Swapping side chains on a nanobody against a DUF6894 protein

The surface covered by this nanobody runs across β-strands, a short loop and a neighboring helical stretch, mixing oily side chains with charged ones. It belongs to a DUF6894 family protein from Phenylobacterium sp., and the sequence used here may be a single domain of that protein.

Target sequence: MARYYFHAENGRRVVDEQGSDYENDAAARHAALRLLCEMLPMMEQHLWRGRPARVLVTNAAQEEVFVLTVEATASDI

Starting nanobody: QVQLQESGGGSVQAGGSLKLSCAASGRTISDIVLGWFRQAPGQDREFVATITRSGHTLYADSVKGRFTISRDNAKNTGYLQMNSLKPEDTAVYYCAAFIIDDGSFSPDNDYWGQGTQVTVSS

Folding the sequences together gives this model.
């Protein structure tokens, strides 16, 4: 079990102070995908204004483990 | 399908506290992604906090450590506890719900309250 922190960036930083425990990195990647899907409606306005939506996952040492990025490229920005 | 009603706004001096409520009907609050947004005059609506269906809470940097989002499933109500308020927090605060059924991301799945005014005087 390791503690992972799930941070979002879409023009403004959204910080996860609580974290969650997962068995391994693969479990954390699955959780990050689910979180991204739940958060995208909240980020939609910024996404279409050309701001990428990101979920950054860090460990207990605050080191980046992985990042998921969604970018809209058909925008007329 | 979801109706949201905010309450608990008002005027407070800087350094004070307020607790906003978001009463939901039509859906169980644990089945929605609940968020708080705010809009000051002449500015874009900005994200404040969200609580996911799994209970993950996320906050904008500008409110980190001062605001706490929560929910009470028995009352079908979400909350935003706002401490150490600053004049910069003055805005209309909106609660929002996003329903994600079977992976649908239609704009018809987002719901907004009418807003509650928060005024913080120095």
């Amino acid at each position: 079990m390791a503690r992972y922190y799930f941070h979002a960036e879409n023009g403004r930083r959204v910080v996860d102070e609580q974290g969650s425990d997962y068995e391994n990195d693969a479990a954390a990647r699955h959780a990050a995908l689910r979180l991204l899907c739940e958060m995208l409606p909240m980020m939609e306005q910024h996404l279409w204004r050309g701001r990428p939506a990101r979920v950054l996952v860090t460990n207990a040492a605050q080191e980046e483990v992985f990042v998921l990025t969604v970018e809209a490229t058909a925008s007329d920005i | 399908q979801v109706q949201l009603q905010e309450s608990g706004g008002g005027s407070v001096q800087a350094g004070g506290s307020l607790k906003l409520s978001c009463a939901a009907s039509g859906r169980t609050i644990s089945d929605i992604v609940l968020g708080w947004f705010r809009q000051a005059p002449g500015q874009d609506r900005e994200f404040v906090a969200t609580i996911t269906r799994s209970g993950h809470t996320l906050y904008a940097d500008s409110v980190k450590g001062r605001f706490t989002i929560s929910r009470d499933n028995a009352k079908n109500t979400g909350y935003l506890q706002m401490n150490s308020l600053k004049p910069e927090d003055t805005a209309v605060y909106y609660c929002a719900a996003f329903i994600i059924d079977d992976g649908s991301f239609s704009p018809d799945n987002d719901y907004w309250g009418q807003g509650t005014q928060v005024t913080v005087s120095s």

Every structure and binding change described here was computed, not measured. Residues are numbered sequentially along each chain, without an antibody numbering scheme. In each round, a script made one or more swaps in the binding loops (CDRs) of the running best. That was initially the starting nanobody, which could not be placed reliably on the target.

Round 1. Thr50Arg/Ile100Val/Phe105Leu added a positive charge to the binder's CDR2 and shrank two oily side chains in CDR3. None of the original residues had dependable contacts. The swaps were predicted to weaken binding to the target. The variant's placement was also uncertain, leaving no structural explanation.

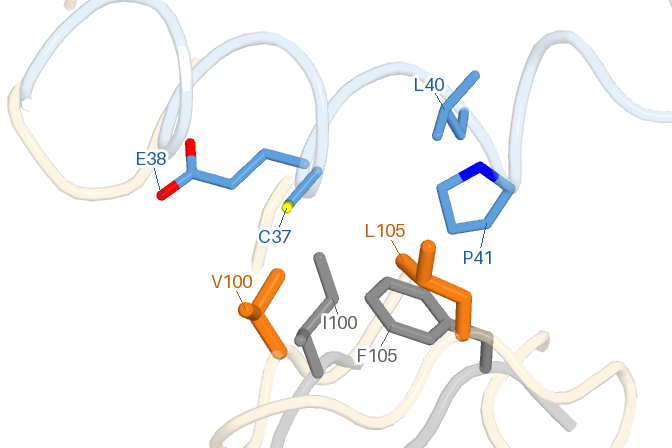
Binder swaps Phe105Leu and Ile100Val with target Cys37, Glu38, Leu40 and Pro41, showing old side chains in gray, new ones in orange and target residues in blue. Each close-up shows one of several predicted models, with close polar atoms joined by dashes; only those that persist from model to model count as bonds in the text.

Round 2. Gly35His/Ser54Gly/Phe98Gly changed one residue in each of the binder's three CDRs, all without known partners. In the prediction, this set underperformed the running best. Adding or removing glycine can alter backbone flexibility, but no trustworthy complex emerged to show whether that mattered.

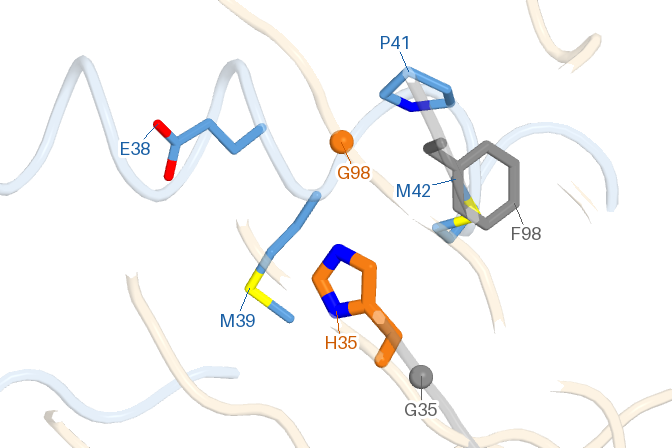
Binder swaps Gly35His and Phe98Gly with target Glu38, Met39, Pro41 and Met42.

Round 3. Arg53Glu/Phe98Ala/Phe105Leu reversed a charge in CDR2 and removed two aromatic rings from CDR3, at positions whose contacts were unresolved. Modelled binding to the target dropped. The nanobody still had no settled position, so the effects of charge and bulk could not be judged.

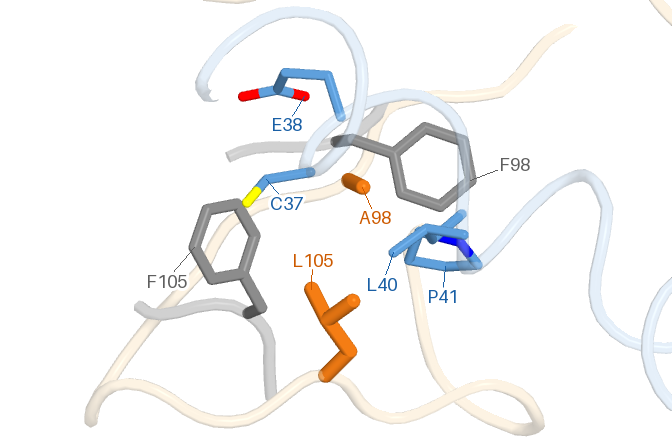
Binder swaps Phe98Ala and Phe105Leu with target Cys37, Glu38, Leu40 and Pro41, the old binder overlaid on the new pose.

Round 4. Arg53Leu/Phe98Leu/Ile100Asp took a positive charge out of CDR2, while CDR3 lost a ring and gained an acid. What the old residues touched was unclear. The variant looked, by computation, like a worse binder than the running best, and it offered no reliable contacts to say why.

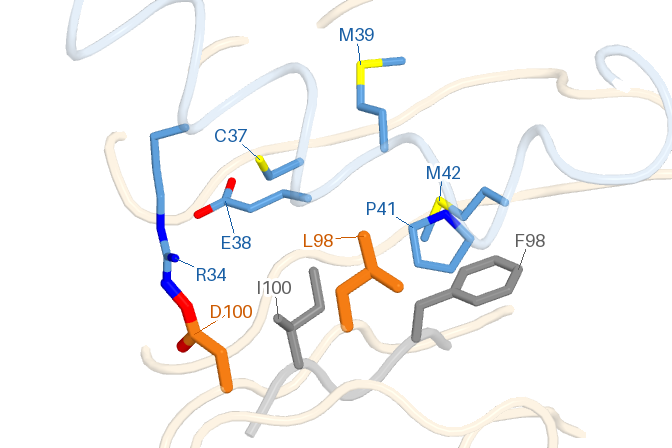
Binder swaps Phe98Leu and Ile100Asp with target residues including Arg34, Glu38, Pro41 and Met42.

Round 5. Val33Tyr replaced a small branched CDR1 side chain, which had no established partner, with a large aromatic one. When this swap was made, predicted binding went down. The ring may have been too bulky, although the docking was too doubtful to confirm that. The starting design remained the running best.

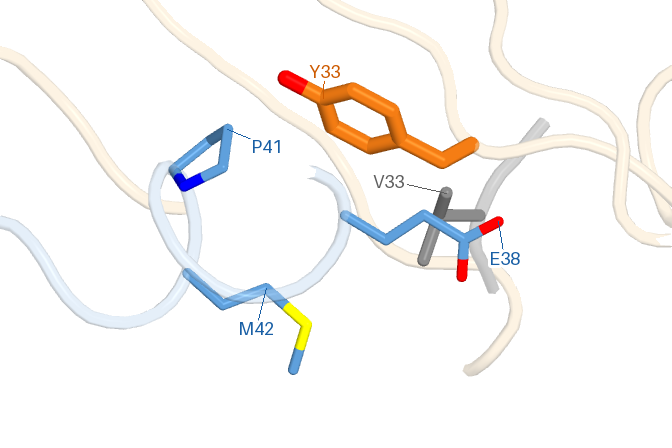
Binder swap Val33Tyr with target Glu38, Pro41 and Met42.

Round 6. Ser54Arg/Leu58Tyr/Phe105Tyr enlarged two CDR2 residues and added a hydroxyl to a CDR3 ring, all at positions with undetermined contacts. Together, the swaps weakened computed binding. With the binder's orientation unresolved, the loss went unexplained.

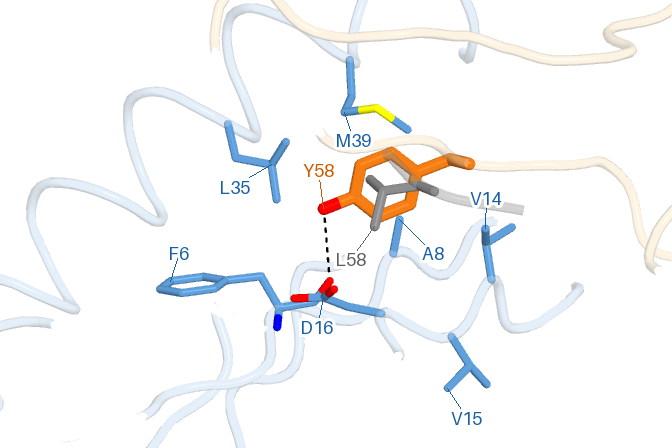
Binder swap Leu58Tyr with target residues including Phe6, Val14, Leu35 and Met39.

Round 7. Thr57Lys/Ile100Val/Gly103Asp put a positive charge in CDR2, and trimmed one side chain and added an acid in CDR3. The old residues had no assignable contacts. This set was predicted to outperform the running best by a wide margin, and it was carried forward. The nanobody now took a defined position. Its Val100 rested against the target's helical Glu38, its Lys57 grazed target Val15, Asp16 and Gln18, and its Asp103 found no lasting partner. Valine may have fitted well along the carbon stem of the glutamate, but it had also appeared in the losing set of round 1, and no single swap could be credited.

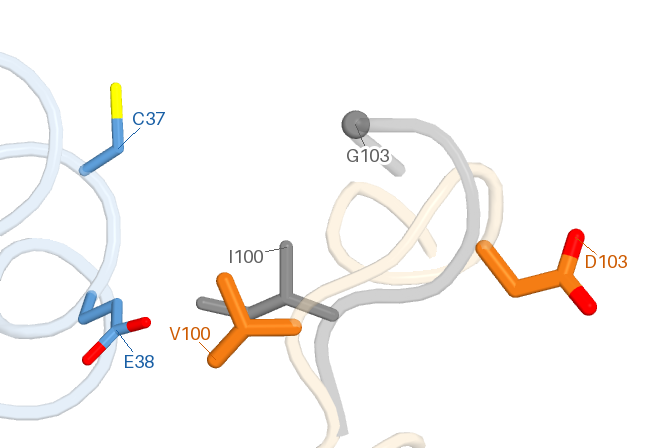
Binder swaps Ile100Val and Gly103Asp with target Cys37 and Glu38.

Round 8. Thr50Phe/His56Lys/Leu58Trp reworked CDR2. Binder Thr50 had leaned on target Met42, while His56 had touched target Phe6 and Leu35 and hydrogen-bonded to Tyr22. Binder Leu58 had nestled among target His7, Val14, Leu35 and Met39. Modelled binding dropped sharply. The defined placement disappeared, perhaps because two large rings crowded a close fit, though the lysine could also have contributed.

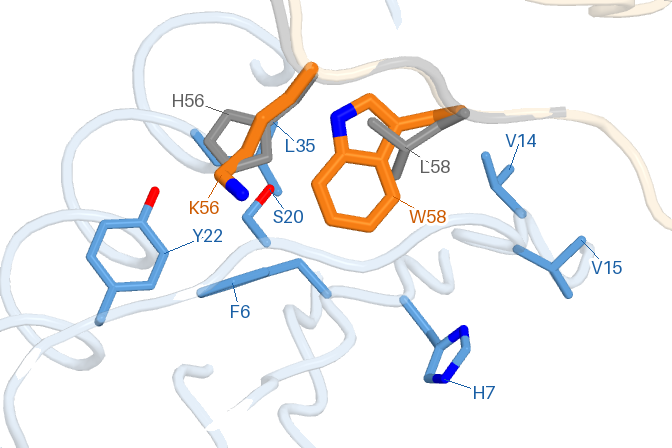
Binder swaps Leu58Trp and His56Lys, overlaid on the earlier pose, with target residues including Phe6, Val14, Tyr22 and Leu35.

Round 9. Thr50Lys/Arg53Lys/Ser54Thr also fell within CDR2, where Thr50 had lain against target Met42. Binder Arg53, though near the like charge of target Arg34, had held target Glu38 through a salt bridge, a backbone hydrogen bond and close packing. Binder Ser54 had just brushed that glutamate. The variant looked like a far worse binder than the running best in the prediction, and it could not be positioned reliably. Plausibly, a charge suited the methionine's oily surroundings poorly, or lysine could not reproduce arginine's grip.

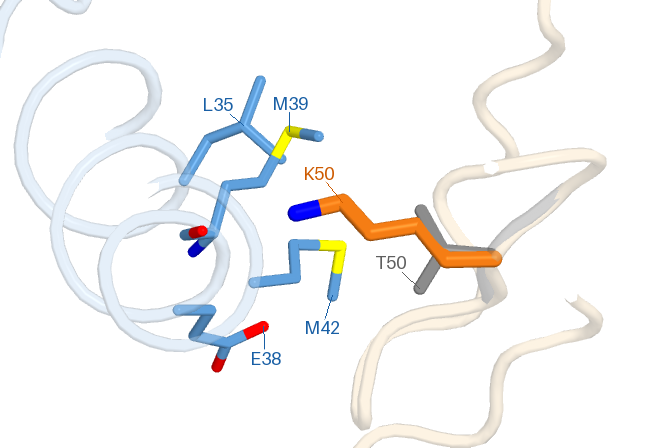
Binder swap Thr50Lys, overlaid on the earlier pose, with target Leu35, Glu38, Met39 and Met42.

Round 10. Val33Asp/Arg53Thr/Phe98Val involved all three CDRs. Binder Val33 and Arg53 had both met target Glu38, and binder Phe98 had covered target Pro41 and Met42. With these swaps made, expected binding went down steeply, and no clear docking remained. Putting an acid beside the glutamate while removing its positive partner probably caused repulsion, and losing the ring may have added to the cost.

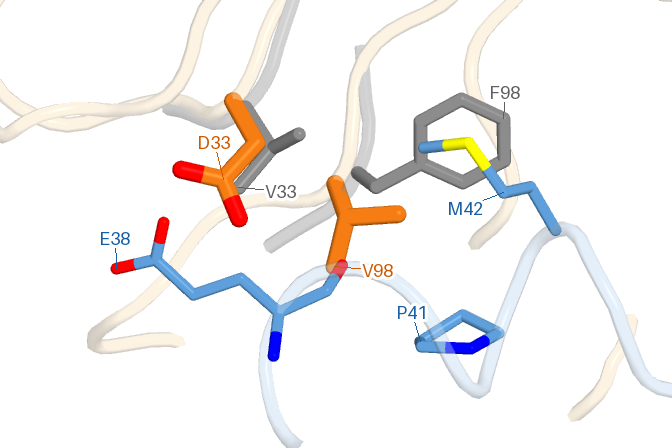
Binder swaps Phe98Val and Val33Asp, overlaid on the earlier pose, with target Glu38, Pro41 and Met42.

Round 11. His56Arg changed only the CDR2 histidine that sat against target Phe6 and Leu35 and hydrogen-bonded to Tyr22. The swap was predicted to strengthen binding, and it joined the running best. Arginine kept those contacts and added a hydrogen bond to target Ser20 and a salt bridge to target Asp16. Its long stem likely preserved the packing where strand meets helix, while its tip reached polar groups that histidine could not.

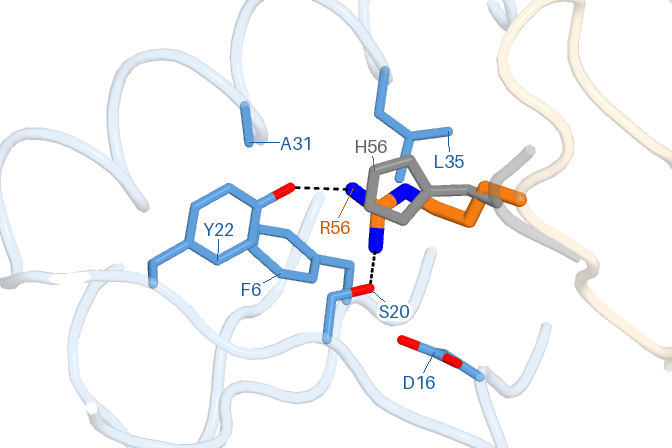
Binder swap His56Arg with target Phe6, Asp16, Ser20, Tyr22, Ala31 and Leu35.

Round 12. Arg56Asn put a short, neutral amide in place of the arginine that spanned target Phe6, Leu35, Asp16, Ser20 and Tyr22. Its computed binding fell far short of the running best. The asparagine only skimmed target Ser20 and Leu35, and a new salt bridge from binder Asp44 to target Arg49 did not compensate. Being able to hydrogen-bond was apparently of little use here without the length to reach.

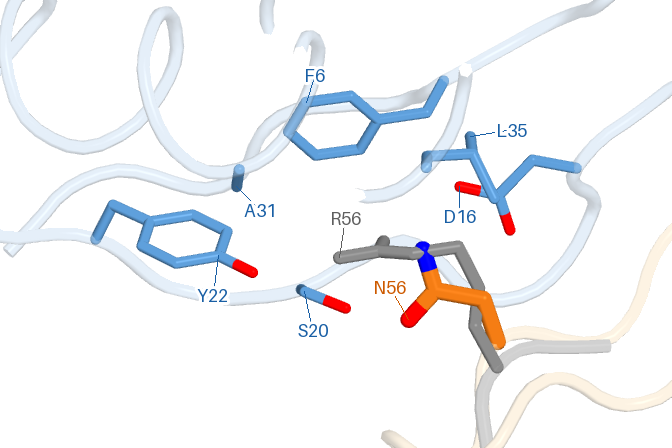
Binder swap Arg56Asn with target Phe6, Asp16, Ser20, Tyr22, Ala31 and Leu35.

Round 13. Ile99Leu/Phe105Tyr/Ser106Asp altered three CDR3 residues, of which only Phe105 had a consistent partner, target Pro41. Modelled binding held about steady, and the running best was retained. None of the new side chains stayed in touch with the target, suggesting that this ring's contact with the proline was dispensable.

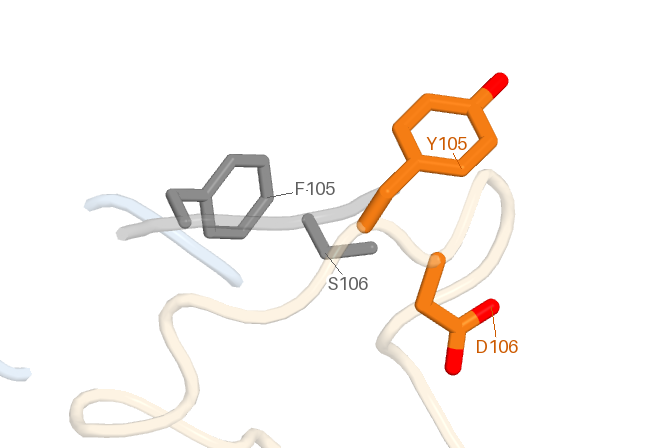
Binder swaps Phe105Tyr and Ser106Asp, the old binder overlaid on the new pose, with no target residue near enough to draw.

Round 14. Thr52Tyr/Arg56Trp/Lys57Trp brought three aromatics into CDR2. Binder Thr52 had pressed against target Glu38, and Lys57 had lightly touched target Val15 and Asp16. Binder Arg56 had held its network around target Phe6 and Tyr22. In the prediction, the variant looked like a much poorer binder than the running best. It had no dependable placement, possibly because the rings were too bulky and the arginine's polar bonds were gone.

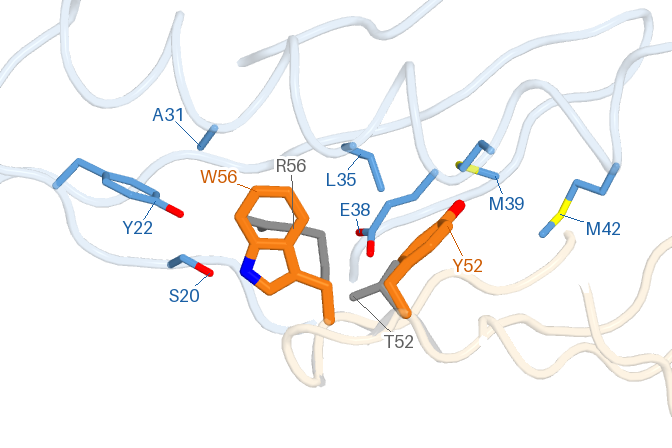
Binder swaps Arg56Trp and Thr52Tyr, overlaid on the earlier pose, with target residues including Ser20, Tyr22, Leu35 and Glu38.

Round 15. Ser104Thr/Phe105Tyr/Asp110Gly changed CDR3, where Phe105 lay on target Pro41 and the other two residues had no regular target contact. When these swaps were made, predicted binding went up, and all three were kept. None of the new residues engaged the target steadily. Elsewhere, binder Pro107 gained a backbone hydrogen bond to target Gln45, while binder Arg56 lost its salt bridge to target Asp16. The benefit may have come indirectly from a reshaped loop. Phe105Tyr had also appeared in the neutral round 13, and no swap's share could be isolated.

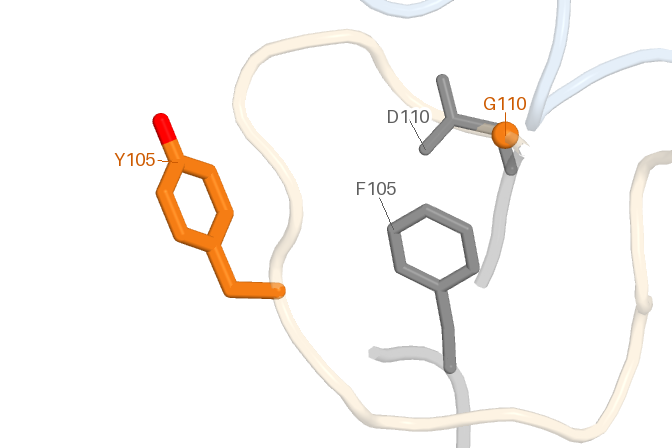
Binder swaps Phe105Tyr and Asp110Gly, the old binder overlaid on the new pose, with no target residue near enough to draw.

Round 16. Val100Lys placed a positive charge at the CDR3 position that rested against target Glu38. Modelled binding dropped heavily. Despite the opposite charges, the lysine formed no stable contact with the target. Binder Arg53 lost its packing against that glutamate, and binder Pro107 lost its bond to target Gln45. Binder Phe37 now touched target Met42, and binder Arg56 regained its bridge to target Asp16, but these gains were not enough. The position seemed to need a compact, oily side chain more than a complementary charge.

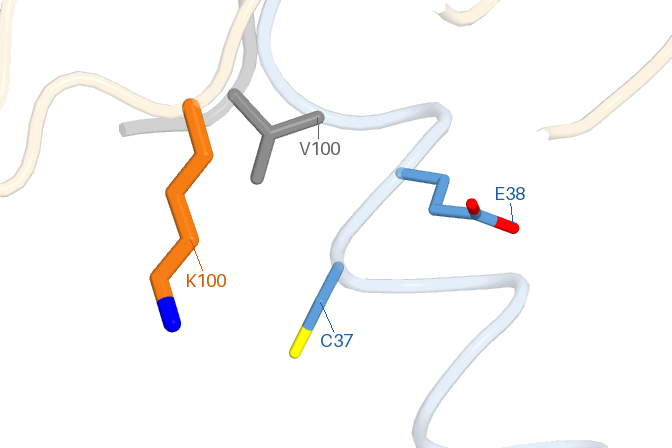
Binder swap Val100Lys with target Cys37 and Glu38.

Round 17. Val33Ala/Arg53Met/Arg56Ile shortened a CDR1 residue and made two CDR2 arginines hydrophobic. Binder Val33 and Arg53 had engaged target Glu38, while binder Arg56 had contacted target Phe6, Leu35, Ser20 and Tyr22. The swaps were predicted to weaken binding greatly, and the placement became uncertain. A likely reason is that oily replacements could not supply the arginines' salt bridge and side-chain hydrogen bonds.

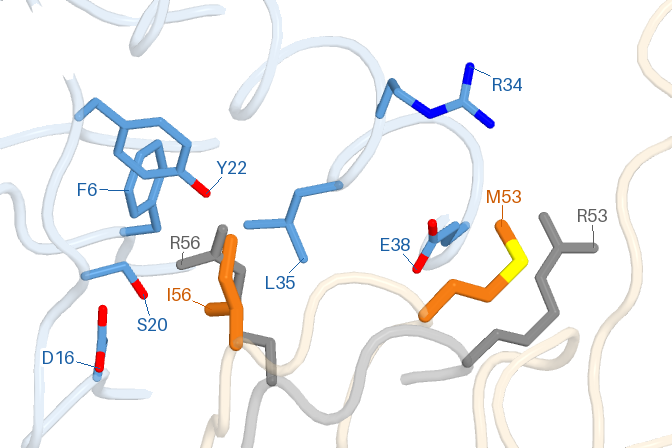
Binder swaps Arg56Ile and Arg53Met with target residues including Phe6, Ser20, Tyr22, Leu35 and Glu38.

The best design overall came from round 15 and was predicted to bind far better than the start, with a confidently modelled interface. It carried His56Arg/Thr57Lys/Ile100Val/Gly103Asp/Ser104Thr/Phe105Tyr/Asp110Gly.

Final nanobody: QVQLQESGGGSVQAGGSLKLSCAASGRTISDIVLGWFRQAPGQDREFVATITRSGRKLYADSVKGRFTISRDNAKNTGYLQMNSLKPEDTAVYYCAAFIVDDDTYSPDNGYWGQGTQVTVSS

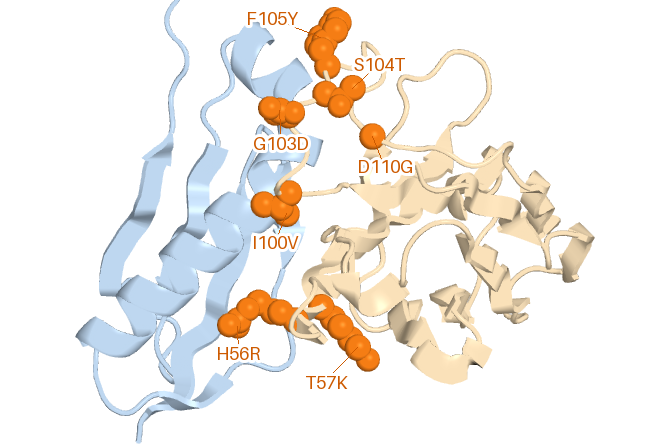
The whole final complex, with the target in pale blue, the binder in pale orange and side chains that differ from the start as orange spheres.

On the target's helical side, the predictions favored surrounding Glu38 with one charged partner, binder Arg53, and compact neighbors, binder Val33, Thr52 and Val100. Target Pro41 and Met42 were covered by the ring of binder Phe98, with binder Phe47 and Thr50 also meeting the methionine. Hydrogen bonds tied binder Pro107 to target Gln45 and binder Asn109 to the backbone of target Pro41.

On the strand side, the clearest preference was for arginine at binder position 56, long enough to lie across target Phe6 and Leu35 and bond to Ser20 and Tyr22. Its salt bridge appeared optional. The medium-sized, oily binder Leu58 fitted between strands and helix. Binder Tyr59 and Asp61 paired backbone to backbone with target Val15 and Arg13, and the binder's framework Glu46 formed a salt bridge with target Arg12, although those three positions were never varied.

The predictions argued most directly against a short side chain at binder position 56, lysine at 100 and, in the starting design, tyrosine at 33. With less certainty, because the swaps came in groups, they also favored keeping binder Arg53 and Phe98, placing no acid beside target Glu38, and avoiding positive charge at binder position 50 or large rings at 50, 52 and 58.